The binder covers a patch of the Bacillus Rhs core protein where loops and strands expose hydrophobic side chains beside a helical region rich in lysine and arginine. It is a minibinder of 67 residues, and it meets this surface with three helices and their adjoining loops. Nothing here rests on experimental measurement: both structures and binding effects are computational predictions.

Target sequence: MDFRKVNIQTNKIGETLATRKEIRAYKKEWGELGIKVNIDKKGAILPANVEAAFDFVNGNIFLKKKPSVINMHHEGFHAEQWLDIGKEQYVNLSRLEREEYVFEQVIKNKHLFDKASIDHSIDYIERLRLKYK

Starting binder: SMTEEELAEKAQALVYDVVIEGSSDAYSELIKIVKDQGLSEKAFEKIVDAYAQFKSAGDAFLRLLAQ

Backbone model:
């Protein structure tokens, strides 16, 4: 039996949760690029129905306690785009344009994600495409 | 003309829309309000960052107006 398999945890909708080691590496790597990662341990920042957010004014990522791997990468792809094109150009993108970029990165990196995470990302971008059509 | 408390409440709602919803419209509206009060872009960044420090953006705005 592979004991490492018994440590894999998911959230209620089946997305793989990030480990503490993965969260620490994520905070360190983004911090080195000037992106502060904030874990909302007390639930004071993120509303109950919001799992993560990216503050494009100051380049801050917000995550709930026990974030999923997909939520961490989703916000990271926003931060990547923000760093690449800069705040002024990022602000001029539509909401849909920003979320399409993130979706492209999710698909390009789909080997990092479980099936539920990919399915949820597809559902999300399809809803946004209908909303902003 | 809005009172300082009305401005602080509006700023709080706009910061929520910026940080949580990623709204460029809320960003534009908030920066206009900040500039109309004679505050700098650095002050605008502090108002938004107050949300990240588990503090009220409205309280941060009130403190900046009092200076």
């Amino acid at each position: 039996m592979d004991f490492r398999k018994v440590n894999i945890q998911t959230n209620k909708i089946g997305e793989t949760l990030a480990t503490r080691k993965e969260i620490r590496a994520y905070k360190k790597e983004w911090g080195e690029l000037g992106i502060k990662v904030n874990i909302d341990k007390k639930g004071a920042i993120l509303p109950a129905n919001v799992e993560a957010a990216f503050d494009f004014v100051n380049g801050n990522i917000f995550l709930k306690k026990k974030p999923s791997v997909i939520n961490m990468h989703h916000e990271g792809f926003h931060a990547e785009q923000w760093l690449d094109i800069g705040k002024e150009q990022y602000v001029n993108l539509s909401r849909l344009e920003r979320e399409e970029y993130v979706f492209e990165q999710v698909i390009k990196n789909k080997h990092l994600f479980d099936k539920a995470s990919i399915d949820h990302s597809i559902d999300y971008i399809e809803r946004l495409r209908l909303k902003y059509k | 003309s809005m009172t300082e408390e009305e401005l602080a409440e509006k700023a709080q709602a706009l910061v929520y829309d910026v940080v949580i919803e990623g709204s460029s419209d809320a960003y534009s509206e908030l920066i206009k309000i900040v500039k109309d009060q004679g505050l700098s872009e650095k002050a605008f960044e502090k108002i938004v960052d107050a949300y990240a420090q588990f503090k009220s953006a409205g309280d941060a705005f009130l403190r900046l107006l009092a200076q």

Each variant is made from, and compared with, the best design so far, called the reference. Residues belong to the binder unless identified as the target's.

## Variant 1: Y16->F

With Y16->F in helix 1, computed binding goes down sharply. Y16 rests against target P47, an example of the common pairing of an aromatic ring with proline. Phenylalanine keeps the ring, yet the variant cannot be placed reliably on the target. The hydroxyl therefore seems to matter, although the contacts do not show why.

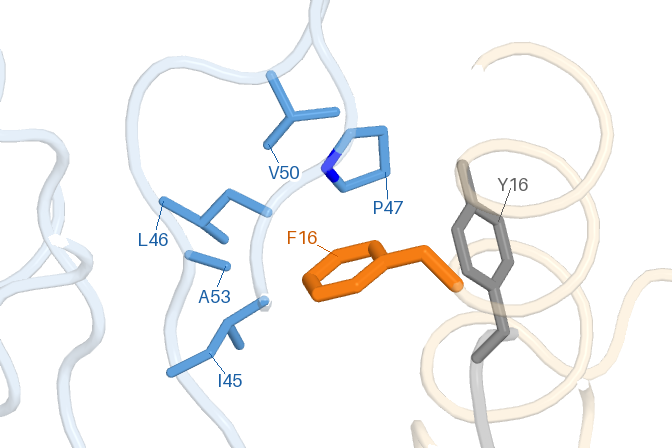
Y16->F near target L46, P47 and V50, with the old side chain in gray, the new one in orange and target residues in blue. The close-ups each come from a single predicted structure, whose polar contacts are dashed; the text counts only contacts that most of the models share.

## Variant 2: E21->Y

Computed binding falls steeply with E21->Y, at the end of helix 1. E21 forms a hydrogen bond involving the backbone with target R95, whereas the tyrosine variant has no dependable binding position. A bulky neutral ring plausibly suits this positively charged neighborhood less well than a carboxylate does.

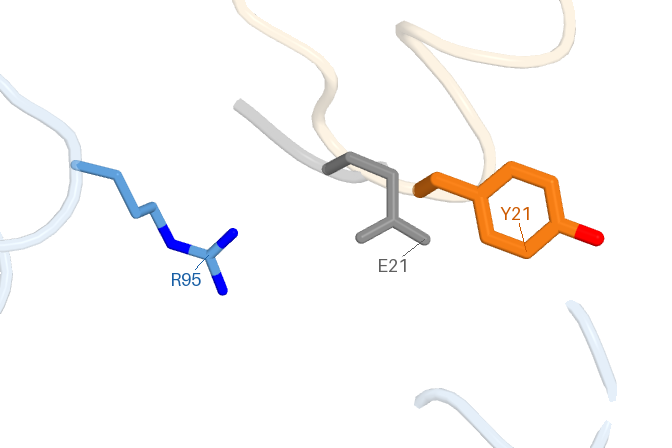
E21->Y beside target R95, with the variant laid onto the reference pose.

## Variant 3: F44->K

The helix 3 substitution F44->K sends computed binding far down. F44 makes a hydrophobic contact with target V57; with lysine, the arrangement of the two proteins becomes uncertain. A likely cost is bringing a charged group, which prefers water, next to a nonpolar side chain.

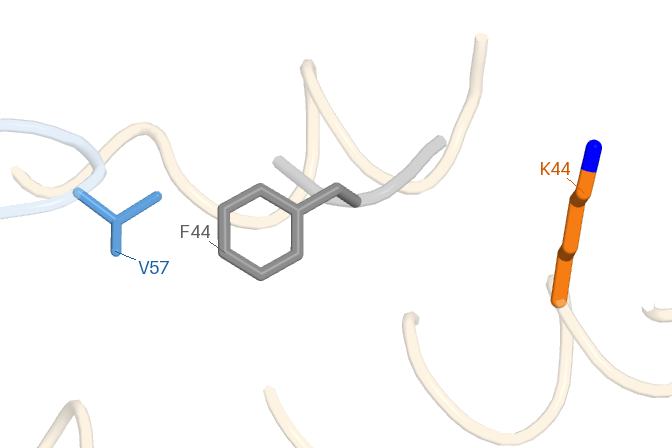
F44->K beside target V57, with the variant superimposed on the reference pose.

## Variant 4: G22->W and F44->M

Combining G22->W with F44->M lowers computed binding greatly. G22, in the loop after helix 1, hydrogen-bonds through its backbone to target R98, while F44 lies against target V57. The variant yields no trustworthy complex. Tryptophan may crowd the loop or resist a conformation that glycine adopts easily, but its effect cannot be separated from that of methionine.

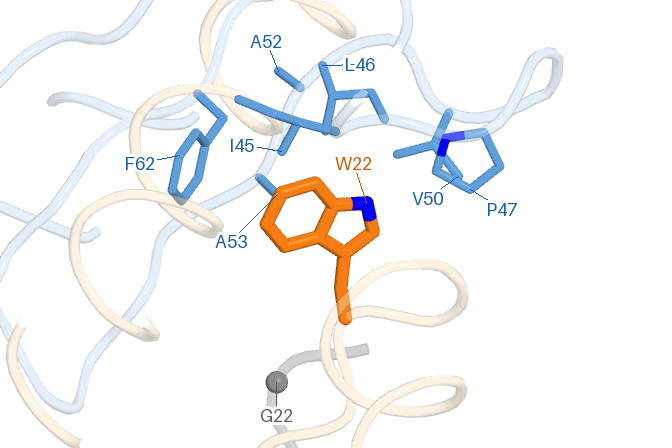
G22->W laid onto the reference pose, with target I45, P47, V50 and F62 among the residues drawn.

## Variant 5: F44->V

Computed binding goes up with F44->V. Where phenylalanine presses against target V57, the smaller valine only grazes it, so added contact does not explain the gain. Valine may let helix 3 settle more comfortably while keeping the position nonpolar, which lysine does not. This variant becomes the reference.

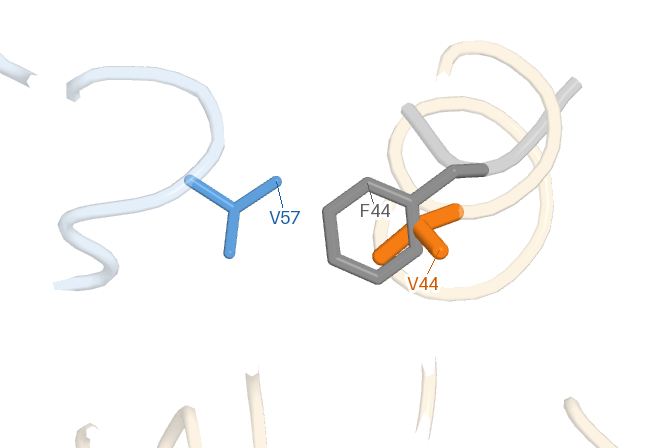
F44->V next to target V57.

## Variant 6: S28->K and D49->Q

Together, S28->K in helix 2 and D49->Q in helix 3 raise computed binding. S28 has no consistent partner, whereas K28 brushes target V91 and N92. D49 scarcely reaches target N58, but the longer Q49 hydrogen-bonds to both target N58 and N60. An amide can donate as well as accept hydrogen bonds, making it a natural match for asparagine, though either substitution could supply the gain. Both are carried forward.

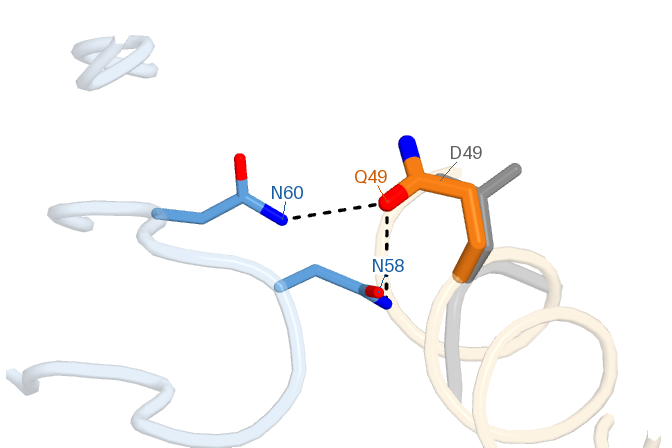
D49->Q with target N58 and N60.

## Variant 7: Y27->W

A large drop in computed binding follows Y27->W in helix 2. Both rings lie against target F56, V57 and V91, but with tryptophan present, nearby S24 loses its packing against target V91. The larger ring may disturb how the helix sits. Keeping the same partners evidently does not guarantee the same fit.

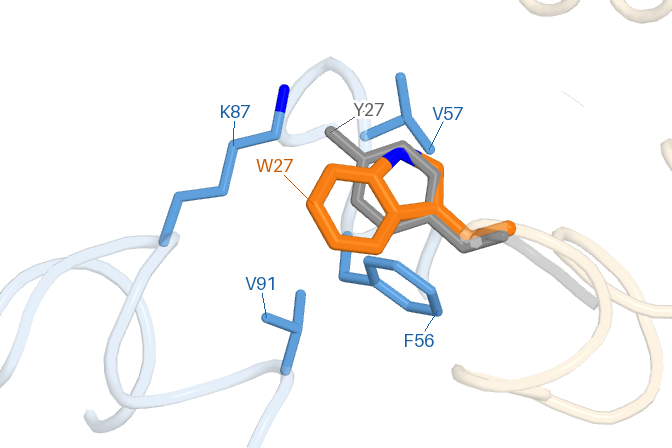
Y27->W among target F56, V57, K87 and V91.

## Variant 8: F54->G

With F54->G, in the loop after helix 3, computed binding goes up. Although F54 contacts target I45 in the starting design, it has no lasting contact in the current reference. G54 comes lightly against target A44 and I45. Removing an idle ring and freeing the backbone may help the loop accommodate the target. The reference now carries V44, K28, Q49 and G54.

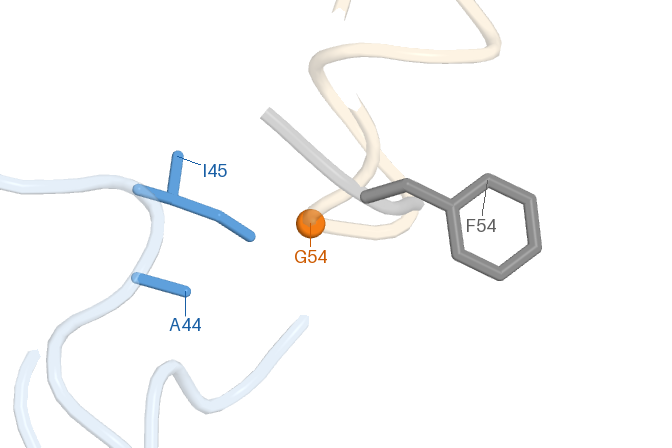
F54->G beside target A44 and I45.

## Variant 9: I20->V and Y51->T

Pairing I20->V in helix 1 with Y51->T in helix 3 brings computed binding down. I20 spans target L46, P47 and V50; valine, a carbon shorter, misses the leucine. Y51 lies against target I45 and hydrogen-bonds to its backbone, whereas threonine merely skims target I45 and F62. Both substitutions thin the coverage of the same target loop, and either may contribute.

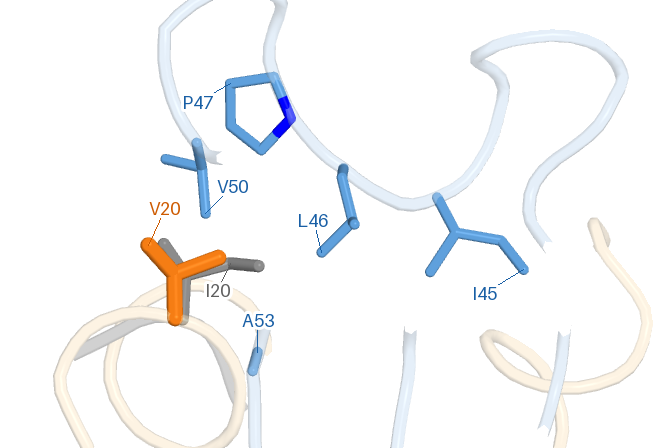
I20->V near target L46, P47 and V50.

## Variant 10: Y51->R and A52->F

Computed binding goes down when Y51->R accompanies A52->F in helix 3. Arginine preserves the hydrogen bond to the backbone of target I45 but gives up the packing there. F52 keeps alanine's contact with target F62, extends to target K36, N38 and N60, and adds a backbone hydrogen bond with target N38. Meanwhile, I20 loses target L46. The broader reach at position 52 apparently either disturbs the fit or fails to repay the loss of the tyrosine ring.

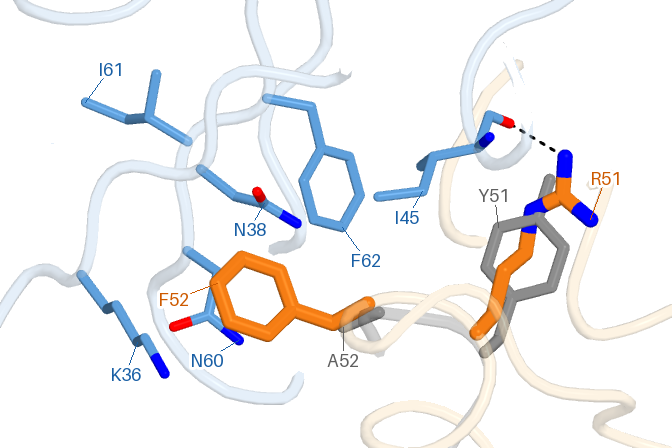
A52->F and Y51->R with target K36, N38, I45, N60 and F62.

## Variant 11: S23->T and K28->L

The pair S23->T and K28->L reduces computed binding. At loop position 23, serine and threonine alike make only glancing contact with target F56. In helix 2, leucine gives up lysine's light contacts with target V91 and N92. These small differences explain little, though an unpartnered hydrophobic side chain or a branched residue in the loop could be unfavorable.

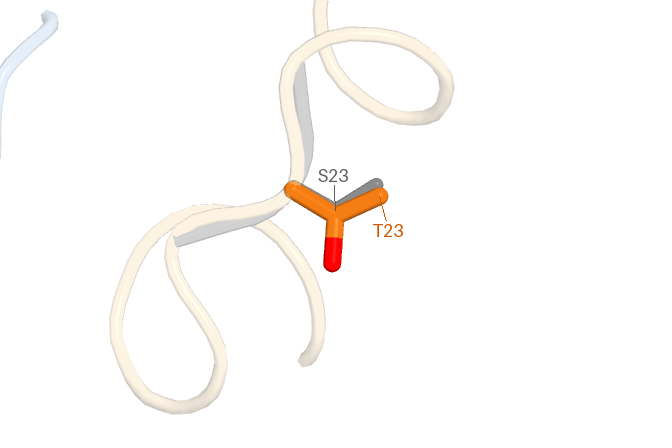
S23->T, with no target residue close enough to be drawn.

## Variant 12: Y51->F

Y51->F leaves computed binding about the same. Phenylalanine still rests on target I45 but cannot hydrogen-bond to its backbone, and I20 again loses target L46. Neither lost interaction appears essential, which suggests that the ring is the more useful part of Y51. The reference keeps tyrosine.

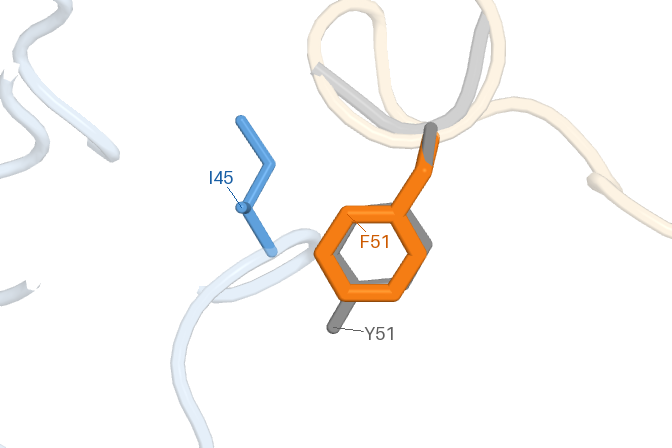
Y51->F beside target I45.

## Variant 13: Y16->D and E21->Q

With Y16->D and E21->Q in helix 1, computed binding declines. Aspartate loses the ring's contact with target P47, and I20 parts from target L46. In this reference, E21 has both a backbone hydrogen bond and a salt bridge with target R95; neutral glutamine offers only a hydrogen bond. Lost packing and lost charge pairing are both plausible causes. The contacts do not explain why this pair costs less than Y16->F does in the starting design.

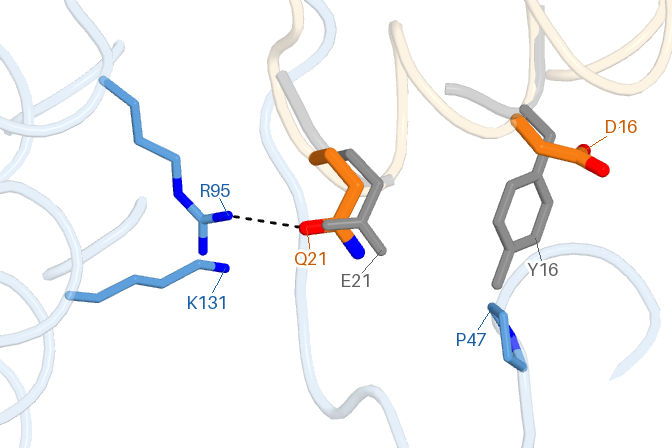
E21->Q and Y16->D with target P47, R95 and K131.

## Variant 14: V19->R and Y27->Q

Computed binding goes far down with V19->R and Y27->Q. V19 in helix 1 meets target F62, while Y27 in helix 2 covers target F56, V57 and V91 and hydrogen-bonds to target K87. After the substitutions, no convincing bound arrangement emerges. Charged and polar groups probably make poor cover for this hydrophobic surface, although the share of each is unknown.

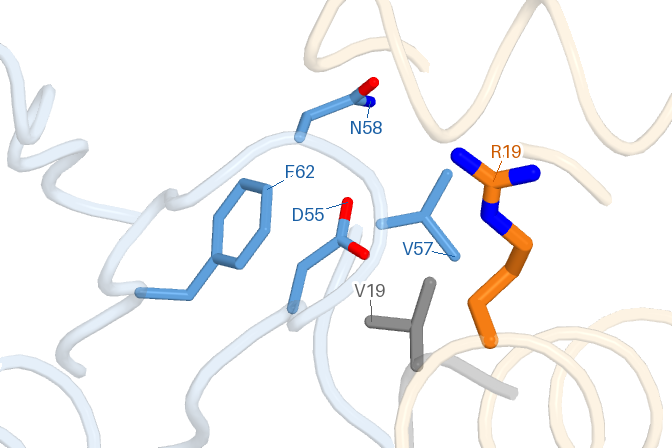
V19->R near target D55, V57, N58 and F62.

## Variant 15: V48->N and A52->S

Introducing V48->N and A52->S into helix 3 lowers computed binding. The partners are unchanged: position 48 sits against target V57, and position 52 against target F62. The difference may lie in the cost of stripping water from an amide or a hydroxyl that gains no hydrogen bond to the target in return.

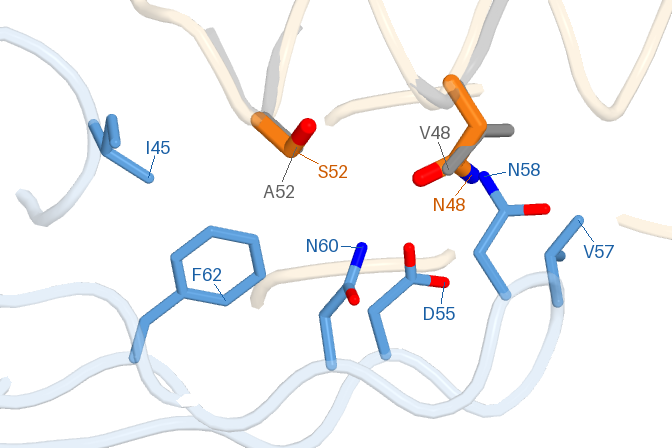
A52->S and V48->N near target V57, N58, N60 and F62.

## Variant 16: E45->Y

Computed binding drops with E45->Y in helix 3. Tyrosine retains both the packing against target V57 and the backbone hydrogen bond with target N58, but the salt bridge to target K87 becomes an ordinary hydrogen bond. Because the other contacts survive, this single substitution points to the negative charge as useful.

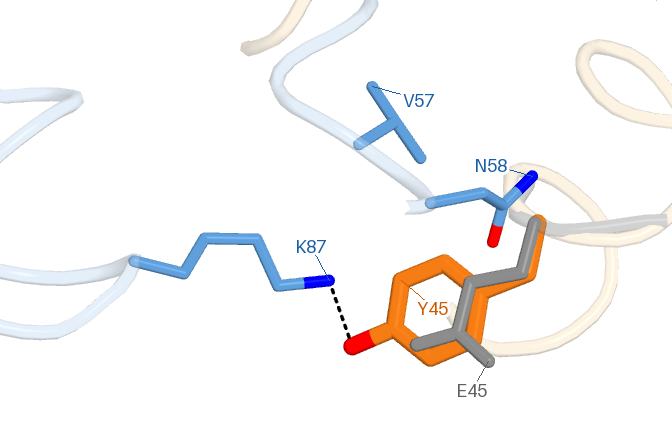
E45->Y with target V57, N58 and K87.

## Variant 17: V44->E and V48->E

V44->E together with V48->E drives computed binding sharply down. In the reference, V44 grazes target V57 and V48 sits firmly against it; the variant has no well-defined position on the target. Two carboxylates a helical turn apart may repel each other, and both are ill suited to covering a valine.

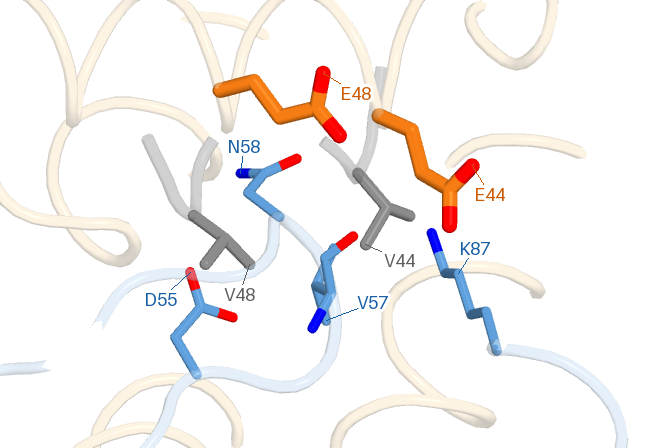
V48->E and V44->E laid onto the reference pose, near target D55, V57, N58 and K87.

## Variant 18: Q49->S and G54->I

With Q49->S and G54->I, computed binding goes down by a wide margin. Q49 hydrogen-bonds to target N60 in this reference, whereas the shorter serine only just reaches target N58. Isoleucine keeps glycine's faint contact with target I45 but not that with target A44. The missing hydrogen bond, a stiffer and bulkier loop, or both may be responsible.

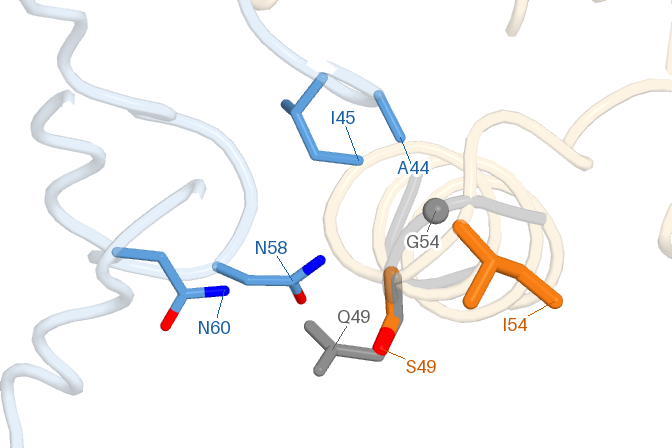
Q49->S and G54->I with target A44, I45, N58 and N60.

## What the target wants from a binder

The best design overall is variant 8, which carries S28->K, F44->V, D49->Q and F54->G. Its computed binding is far above that of the starting design, and its interface is predicted with confidence.

Final binder: SMTEEELAEKAQALVYDVVIEGSSDAYKELIKIVKDQGLSEKAVEKIVQAYAQGKSAGDAFLRLLAQ

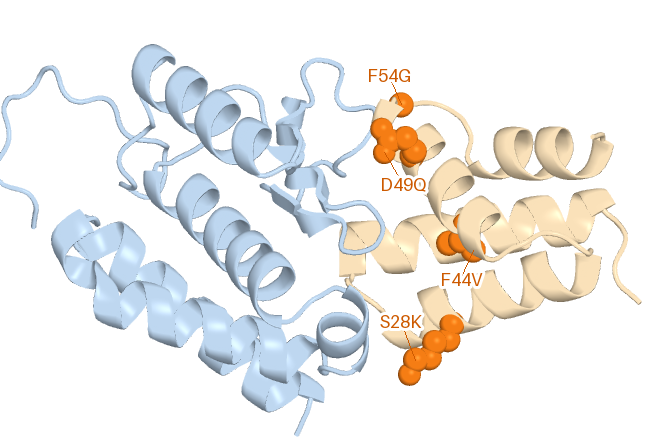
The whole final complex, with the target in pale blue, the binder in pale orange and side chains that differ from the start as orange spheres.

The predictions favor a hydrophobic center built from side chains of the appropriate size. Y27 covers target F56, V57 and V91, supported by V18 against target F56, V48 against target V57, and V19 and A52 against target F62. Y16, I20 and Y51 cover the target loop from I45 to V50. Tyrosine is preferred at positions 16 and 27, even over the similar aromatic residues tried, whereas position 51 accepts phenylalanine too.

Around this center, the models favor complementary polar groups: glutamates at positions 21 and 45 for target R95 and K87, and glutamine at 49 for target N60. The backbone of G22 and the small polar S24 engage target R98, and K28 sits at the margin. Support for G22, K28 and Q49, as for V19, I20, V48 and A52, comes from paired substitutions, while V18 and S24 are known only by their contacts.

Finally, predicted binding benefits from less bulk at two peripheral sites, with valine at 44 and glycine at 54. The predictions argue against charged or polar replacements for the nonpolar residues facing target V57 and F62, against giving up the salt bridges, and against enlarging a side chain merely to reach more of the target.